Minibinder design against an ester cyclase from Xanthocytophaga

Target sequence: MKDHQTEGLVRGISPEERNTIHSFYNLFATRDFTLLDQILATDWEDIPLAPGQQAGAAGFKDLVLNFTAMFPDIMITILDIVGAEGKVGVRAQLSFTHTHEFMGMQASNKKVVIALHEFHYLEKGKIVKTWHLEDWMSMLFQTGSWPVE

Starting binder sequence: SKTPKQRRRPAAIVLLYQLQQLGIPVGQDPNATREEFREILYTEAGFDPDDKLQRLLAEDILDVIFGDD

Here is the predicted structure of the unmutated complex.
Amino acid sequence: MKDHQTEGLVRGISPEERNTIHSFYNLFATRDFTLLDQILATDWEDIPLAPGQQAGAAGFKDLVLNFTAMFPDIMITILDIVGAEGKVGVRAQLSFTHTHEFMGMQASNKKVVIALHEFHYLEKGKIVKTWHLEDWMSMLFQTGSWPVE
Amino acid sequence: SKTPKQRRRPAAIVLLYQLQQLGIPVGQDPNATREEFREILYTEAGFDPDDKLQRLLAEDILDVIFGDD
């Protein structure tokens, strides 16, 4: 039994866990996929998978390559990281210039900034599950793609 | 110039994805029929069959899943 320094304290985010989370998001800037097996568990689950997304690290690599090809100025800005007991919530923003057709939206050339909120379970310093939510609805309004009648 | 259906397609794509993010199983089972997914939209996703726009969006979502024009 590991001695907790005080009973009732919740284990916060370790430096290793924080580094894993930052490395995960930094892939959109670096595209250094040699780090994937340090960041993601072999059985990592991205929830939900996008249409056509391969499971696991290979699917994530393709997702990052596709986004950075469509939107060369794509950036993820971490606003907050909170967590305990290997469960980590990330409040972030996803930004890019809408220079390519995406989700049926014709390129508008407008700057898009949307919320990206993700929840990760980590084990032994690697991400084992990610639930993700992107505010694509807000993109519809920002790009003038909301249907009007 | 886009048709009304073409103008609604981005919203249908976004809504389908966000329903899946909520764990609603529309578009997930490759063996499910169009009618089975339609039922999920009305019974689990809360689409109102008395609302004309919601009926149009439901069919637009099904067109995205099945590749209909």
């Amino acid at each position: 039994m590991k001695d907790h320094q005080t009973e009732g304290l919740v284990r916060g985010i370790s430096p290793e866990e924080r580094n894993t989370i930052h490395s995960f998001y930094n892939l959109f800037a670096t595209r250094d996929f040699t780090l994937l097996d340090q960041i993601l568990a072999t059985d990592w689950e991205d929830i939900p998978l996008a249409p056509g997304q391969q499971a696991g690290a290979a699917g994530f690599k393709d997702l990052v390559l596709n986004f950075t090809a469509m939107f060369p100025d794509i950036m993820i800005t971490i606003l907050d990281i909170v967590g305990a007991e290997g469960k980590v919530g990330v409040r972030a923003q996803l930004s890019f210039t809408h220079t390519h057709e995406f989700m049926g939206m014709q390129a508008s050339n407008k700057k898009v900034v949307i919320a990206l909120h993700e929840f990760h379970y980590l084990e032994k310093g690697k991400i084992v599950k990610t639930w993700h939510l992107e505010d694509w609805m807000s993109m519809l309004f920002q790009t003038g793609s909301w249907p009007v009648e | 110039s886009k048709t009304p259906k073409q103008r609604r397609r981005p919203a249908a794509i976004v809504l389908l994805y966000q329903l899946q993010q909520l764990g609603i199983p529309v578009g997930q089972d490759p063996n499910a029929t169009r009618e089975e997914f339609r039922e999920i939209l009305y019974t689990e996703a809360g689409f109102d069959p008395d609302d004309k726009l919601q009926r149009l969006l439901a069919e637009d979502i099904l067109d995205v899943i099945f590749g209909d024009d």

Every structure and binding outcome described here comes from prediction, and nothing has been measured.

Candidate 1. Relative to the parent (the best design so far, here the starting binder), R7K is predicted to bind about the same. R7 sits in the binder's first helix and only grazes the end of the target chain, at S145, P147, V148 and E149. Lysine keeps the positive charge and the light contact with S145 and P147, but falls away from V148 and E149. Those faint contacts appear to contribute little, and the arginine side chain does not seem to be specifically required. The parent is kept.

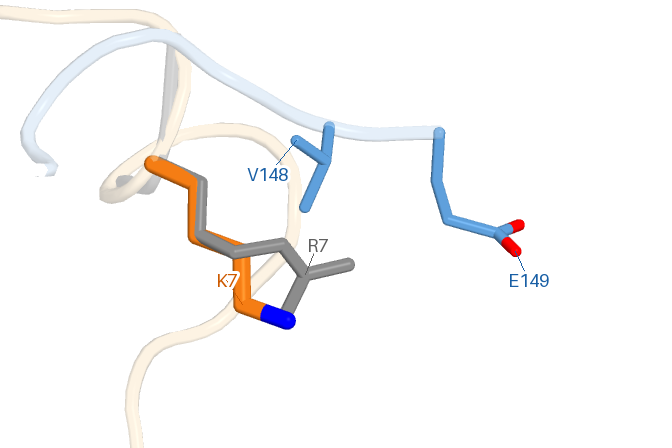
R7K beside target V148 and E149, with the old side chain in gray, the new one in orange and the target's residues in blue. The close-ups each come from a single predicted structure, whose polar contacts are dashed; the text counts only contacts that most of the models share.

Candidate 2. Carrying K2M, the binder is predicted to bind much like the parent. K2 lies in the loop that precedes helix 1, where it brushes target Q106. Methionine has a similar length but no charge, and it makes no lasting contact with the target. Giving up such a marginal contact seems to cost nothing noticeable, as might be expected so close to the end of a chain. The edit is not carried forward.

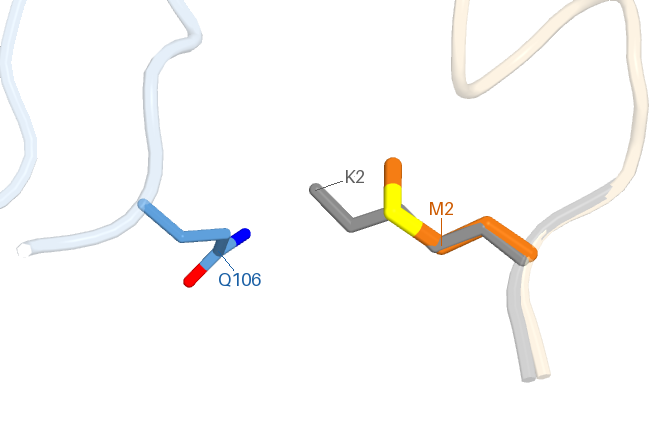
K2M with target Q106.

Candidate 3. The model says L22Q/L53F strengthens the interface with the target. Binder position 22, in helix 1, has no consistent target contact as either leucine or glutamine. Position 53, in helix 3, has none as leucine, but the larger phenylalanine just reaches target P147. An aromatic face is a good partner for a proline ring, so this may be the beginning of a useful nonpolar contact. Binder Q21, next to the other edit, also gains a further hydrogen bond to target H132. Either change could underlie the improvement, and neither edit is tested alone. Both go into the new parent.

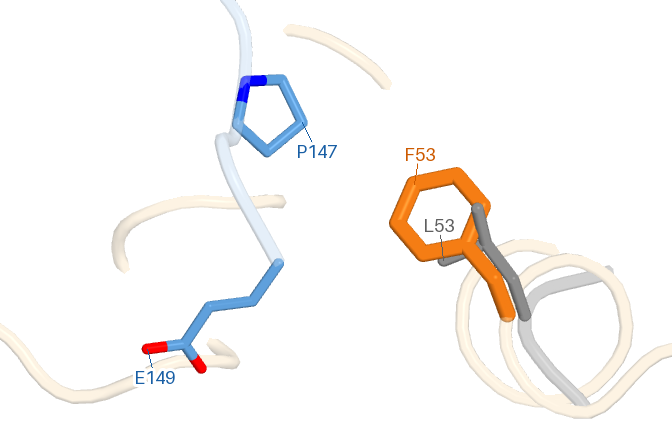
L53F with target P147 and E149.

Candidate 4. Introducing P4Q/P10D is predicted to decrease the binder's affinity sharply. In the parent, P4 lightly touches target E149, while P10 rests against G104 and M105 in a target loop. Both prolines are in helix 1. The candidate cannot be placed reliably on the target, so there are no new contacts to interpret. Aspartate at position 10 would put a charge against a methionine and a stretch of backbone that previously met a nonpolar ring, which is a plausible penalty. Losing the prolines could also alter the shape of the early helix, and the effects of the two edits cannot be separated. The parent stays.

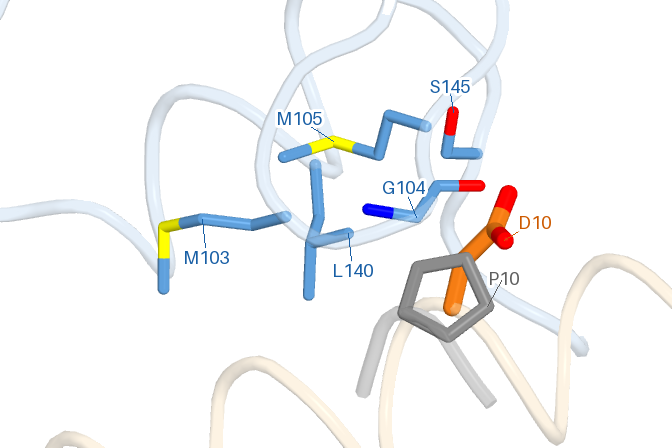
P10D with target M103, G104, M105, L140 and S145.

Candidate 5. With R7P/Q21T, the binder's predicted hold on the target loosens. Proline at position 7 sits more firmly against target P147 than arginine does, but binder A11 loses its own contact with that residue. Farther along helix 1, the parent's Q21 lies against target P48 and L133 and hydrogen-bonds to H132, including its backbone, and to E134. Threonine keeps only the P48 contact, probably because it is too short to bring its hydroxyl to the target strand. The missing hydrogen bonds are an appealing explanation, although a new proline may also disturb the helix. Neither edit is retained.

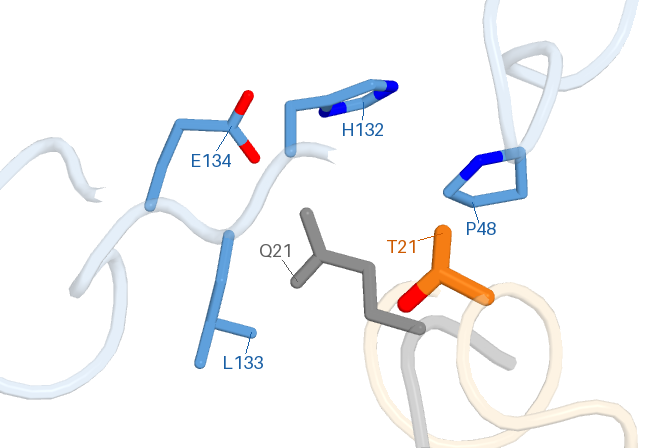
Q21T with target P48, H132, L133 and E134.

Candidate 6. Relative to the parent, Q21S is predicted to bind worse. This candidate isolates binder position 21. Serine makes only glancing contact with target P48 and L133, and the hydrogen bonds to H132 and E134 disappear. Binder V14, two turns back along the helix, also loses contact with target M103. Being polar is evidently not enough here: the position seems to need glutamine's reach to deliver a hydrogen-bonding group to the strand. Q21 stays.

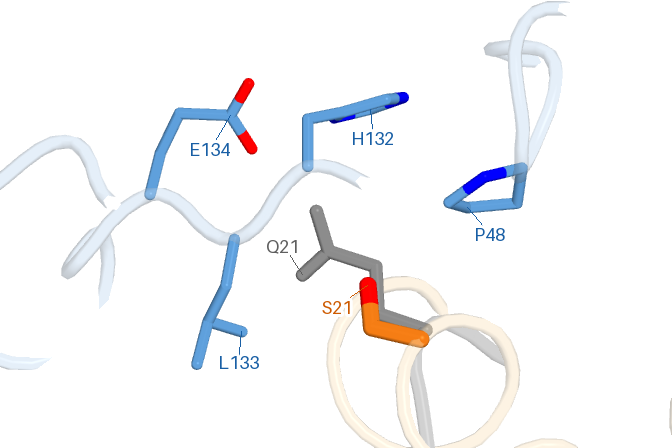
Q21S with target P48, H132, L133 and E134.

Candidate 7. Carrying R8E, the binder is expected to bind worse than the parent. R8, in helix 1, lays its long side chain against target P147, whereas glutamate only skims it. The edit also reverses the charge near the end of the target chain, which finishes with the acidic E149. Reduced packing and electrostatic repulsion could both contribute, and this one substitution does not distinguish them. The arginine is kept.

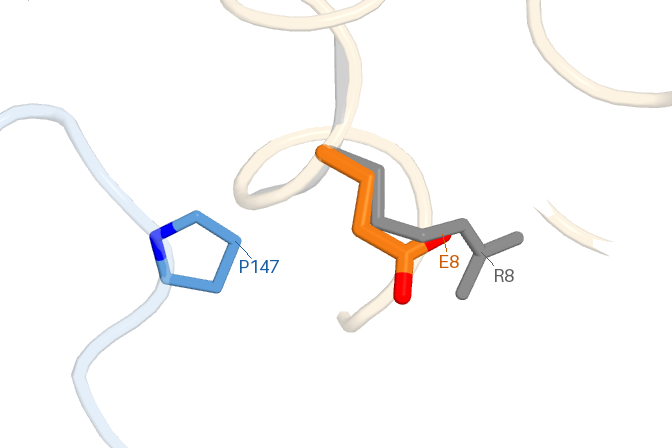
R8E with target P147.

Candidate 8. The model says V14F greatly weakens the interface with the target. Binder V14 sits in the middle of the contact face of helix 1, nestled among target M103, W136, M137 and L140. With phenylalanine there, the prediction gives no trustworthy bound arrangement. These surroundings are hydrophobic, so the ring suits them chemically, and the likelier problem is size. A pocket that fits valine may leave no room for a ring unless the whole helix moves away. The parent is unchanged.

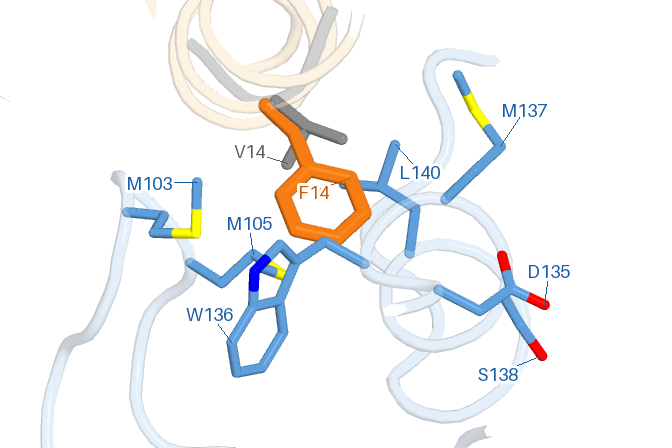
V14F laid onto the parent's pose, with target M103, M105, W136, M137 and L140 among the residues drawn.

Candidate 9. Introducing V14W is predicted to lower affinity for the target steeply. Tryptophan brings a still larger, rigid ring system to the site that valine fills between target M103, W136, M137 and L140. Again the model finds no convincing way to dock the binder. This agrees with the idea that space is limiting, since extra hydrophobic surface helps only if the target can accommodate it. The edit is dropped.

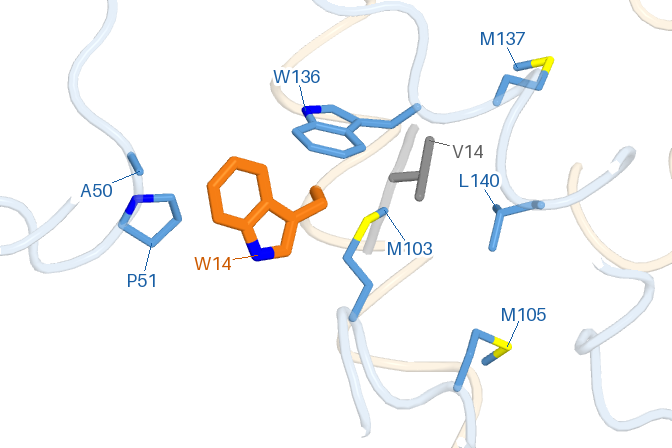
V14W with target A50, P51, M103, M105, W136, M137 and L140.

Candidate 10. With Q21K, the binder's modelled grip on the target loosens. Lysine is long enough to keep the contact with target P48 and the hydrogen bond to the H132 backbone, and it forms a salt bridge with E134. However, the L133 contact and the other hydrogen bond to H132 are lost, and binder Y17 comes away from target A50. Reach and a complementary charge apparently do not replace glutamine's fit. Its amide can both donate and accept hydrogen bonds, whereas lysine only donates, which may be part of the difference. The parent is kept.

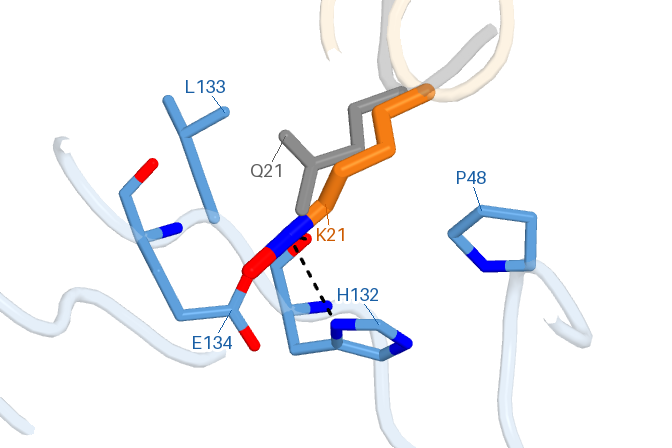
Q21K with target P48, H132, L133 and E134.

Candidate 11. Relative to the parent, V14L is expected to bind far worse. Leucine is only one carbon larger than valine and is similarly nonpolar, yet the valine's contacts with target M103, W136, M137 and L140 give way to a complex that cannot be modelled with confidence. Leucine branches farther from the backbone and projects deeper toward the target. Together with the phenylalanine and tryptophan results, this suggests a pocket with very little spare depth. V14 stays.

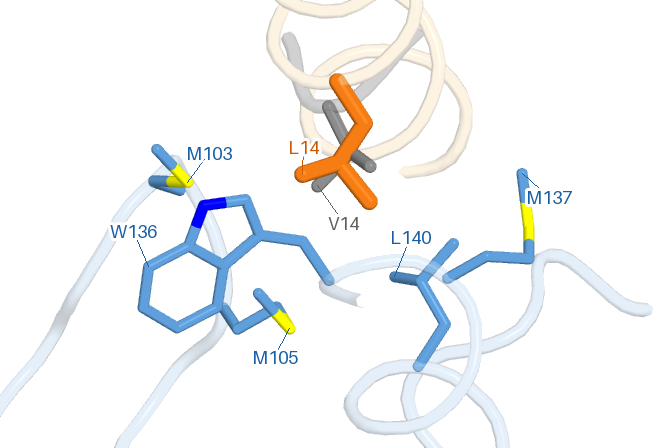
V14L with target M103, M105, W136, M137 and L140.

Candidate 12. Carrying P10I/A11N, the binder is predicted to bind much worse than the parent. These neighbors in helix 1 meet different target loops, with P10 against G104 and M105 and A11 against P147. The candidate has no dependable binding mode. Isoleucine is nonpolar but differs from proline in shape, and asparagine puts a larger, polar group where a methyl group meets the target. Either could prevent a close approach. Both candidates that replace P10 fare very poorly in the predictions, but each has a second edit, so the proline's importance remains unproven. Neither edit is carried forward.

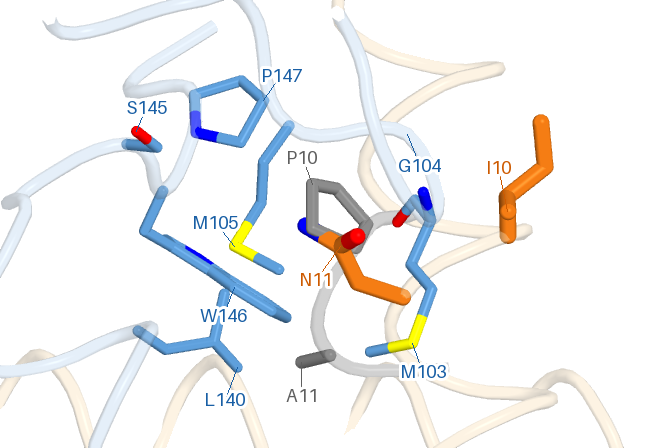
P10I/A11N with target M103, G104, M105, L140, S145, W146 and P147.

Candidate 13. The model says L19A strengthens the interface with the target. Binder position 19 is in helix 1 but makes no persistent target contact with either side chain. The visible change is elsewhere: binder F53, in helix 3, now settles against target P147 instead of just reaching it. Alanine favors helices, and the smaller side chain may let the binder's helices sit slightly differently against one another. That route is an inference, since the contacts at position 19 explain nothing. L19A joins L22Q/L53F in the parent.

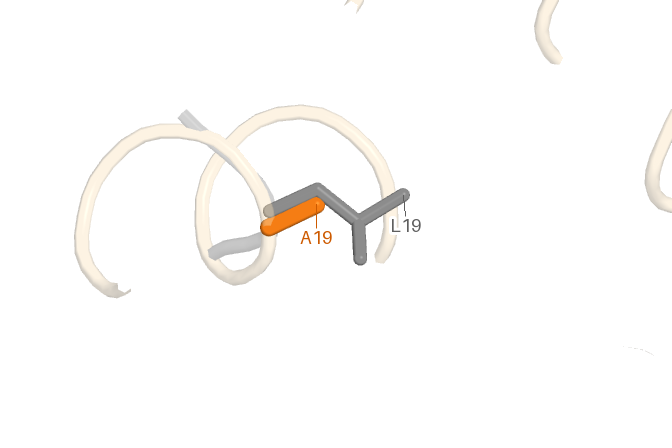
L19A, with no target residue close enough to be drawn.

Candidate 14. Introducing I13L/Q21A decreases the binder's predicted affinity. At position 13 in helix 1, leucine lies against target M103 just as isoleucine does. Alanine at position 21 retains the P48 contact but loses L133, and it has no side-chain group to hydrogen-bond with H132 or E134. Binder Y17 shifts toward those two residues, hydrogen-bonding to both and leaning on H132, while leaving target A50, P51 and M103. The tyrosine thus seems to cover for the glutamine at the expense of its own nonpolar contacts. The loss fits the other results at position 21, though a contribution from I13L cannot be excluded. The parent stays.

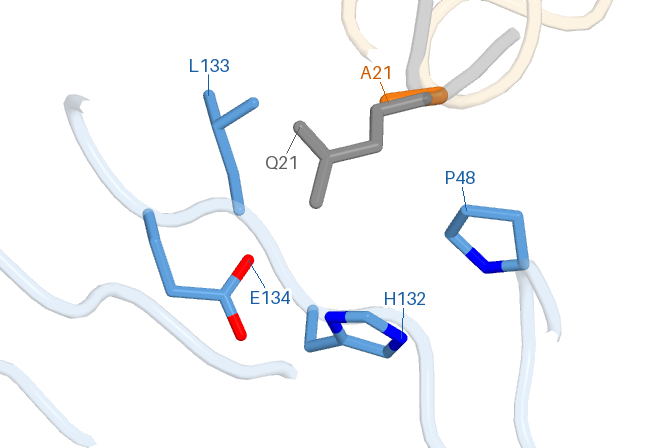
Q21A with target P48, H132, L133 and E134.

Candidate 15. With Q18Y/Q21A, the binder's hold on the target is expected to loosen. In the parent, Q18 in helix 1 hydrogen-bonds to the backbone of target E134. Tyrosine instead lies against L133 and M137 and hydrogen-bonds to the backbone of W136 and M137. A21 again keeps only P48. Binder Y17 again turns toward H132 and E134, forming hydrogen bonds there and leaving A50 and P51, while binder V14 loses M103. The new contacts look attractive, but the combination does not make up for what it displaces. Whether Q18Y would help with Q21 intact is untested. Both edits are set aside.

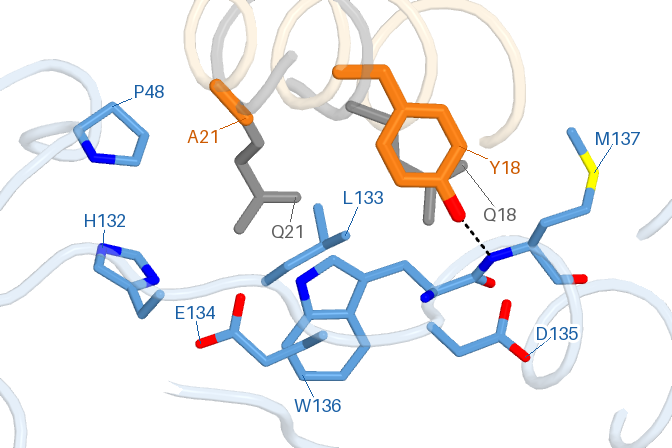
Q18Y/Q21A with target P48, H132, L133, E134, D135, W136 and M137.

Candidate 16. Relative to the parent, R7K/D60A is predicted to bind better. K7 grazes target S145 and P147 as R7 does, and position 60, in helix 3, has no stable target contact before or after. The gains lie at the end of the target chain, where binder P4 and R8 now both rest against E149 and R8 hydrogen-bonds to its backbone. Binder Q21 meanwhile gives up L133 and one of its hydrogen bonds to H132. Removing an aspartate makes the binder less negative, which may ease the approach of the acidic E149. R7K alone makes little difference in candidate 1, which hints at D60A, but that comparison uses an earlier parent and D60A is never tested alone. Both edits enter the parent.

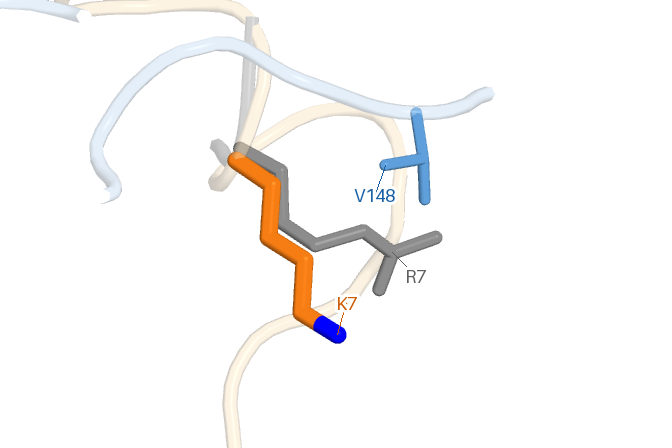
R7K with target V148.

Candidate 17. Carrying K7Y, the binder is predicted to bind far worse than the parent. Tyrosine keeps a faint contact with target P147 and loses S145. The larger change is among its binder neighbors: P4 and R8 both let go of target E149, and the R8 hydrogen bond goes too. Binder Q21 regains L133, evidently without compensating. Since arginine and lysine are both tolerated at position 7, a flexible, positive side chain may help keep the target's acidic tail in place even with little direct contact. The edit is rejected.

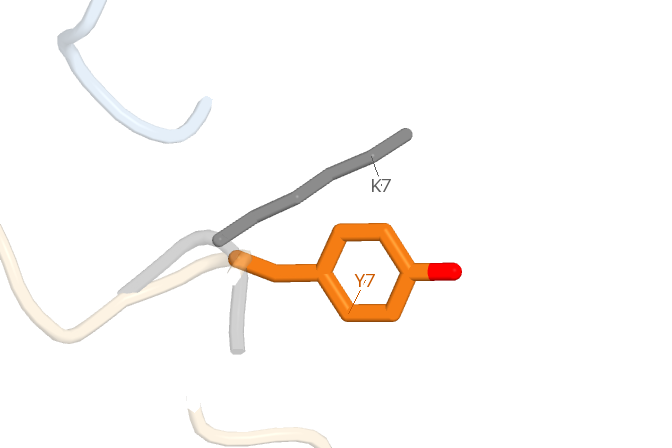
K7Y, with no target residue close enough to be drawn.

The best design overall is candidate 16, which carries R7K/L19A/L22Q/L53F/D60A. It is predicted to bind far better than the starting binder, and its interface is modelled with confidence.

Final binder sequence: SKTPKQKRRPAAIVLLYQAQQQGIPVGQDPNATREEFREILYTEAGFDPDDKFQRLLAEAILDVIFGDD

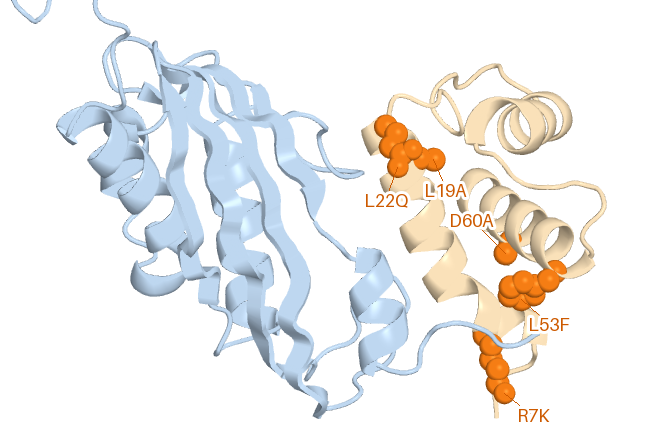
The whole final complex, with the target in pale blue, the binder in pale orange and the side chains that differ from the start as orange spheres.

The predictions favor a binder whose first helix fits closely against the target's hydrophobic patch. At its center, position 14 prefers valine, which in the final design meets target M103, W136 and L140; leucine, phenylalanine and tryptophan are all predicted to be very damaging. Around it, binder I13 covers M103, and Y17 lies across A50, P51, M103 and W136. Binder P10, against G104 and M105, and A11, against W146 and P147, are best left compact and nonpolar, though the evidence comes only from paired edits. At position 21 the predictions favor glutamine, which touches target P48 and hydrogen-bonds to the H132 backbone and E134. Every candidate with a shorter residue or lysine there is predicted to bind worse.

At the target's tail, the predictions favor positive, flexible side chains, with arginine at binder position 8 against P147 and E149, and lysine or arginine at position 7. Glutamate at 8 and tyrosine at 7 are to be avoided. Binder P4 also meets E149, and helix 3 adds nonpolar cover, with F53 against W146, P147 and E149 and L57 against W146. Binder K2 reaches target Q106 but appears dispensable. The predicted gains all come from candidates that leave the central residues of helix 1 alone and include an edit away from the target, at position 19, 22 or 60, and each coincides with closer contact at the target's tail.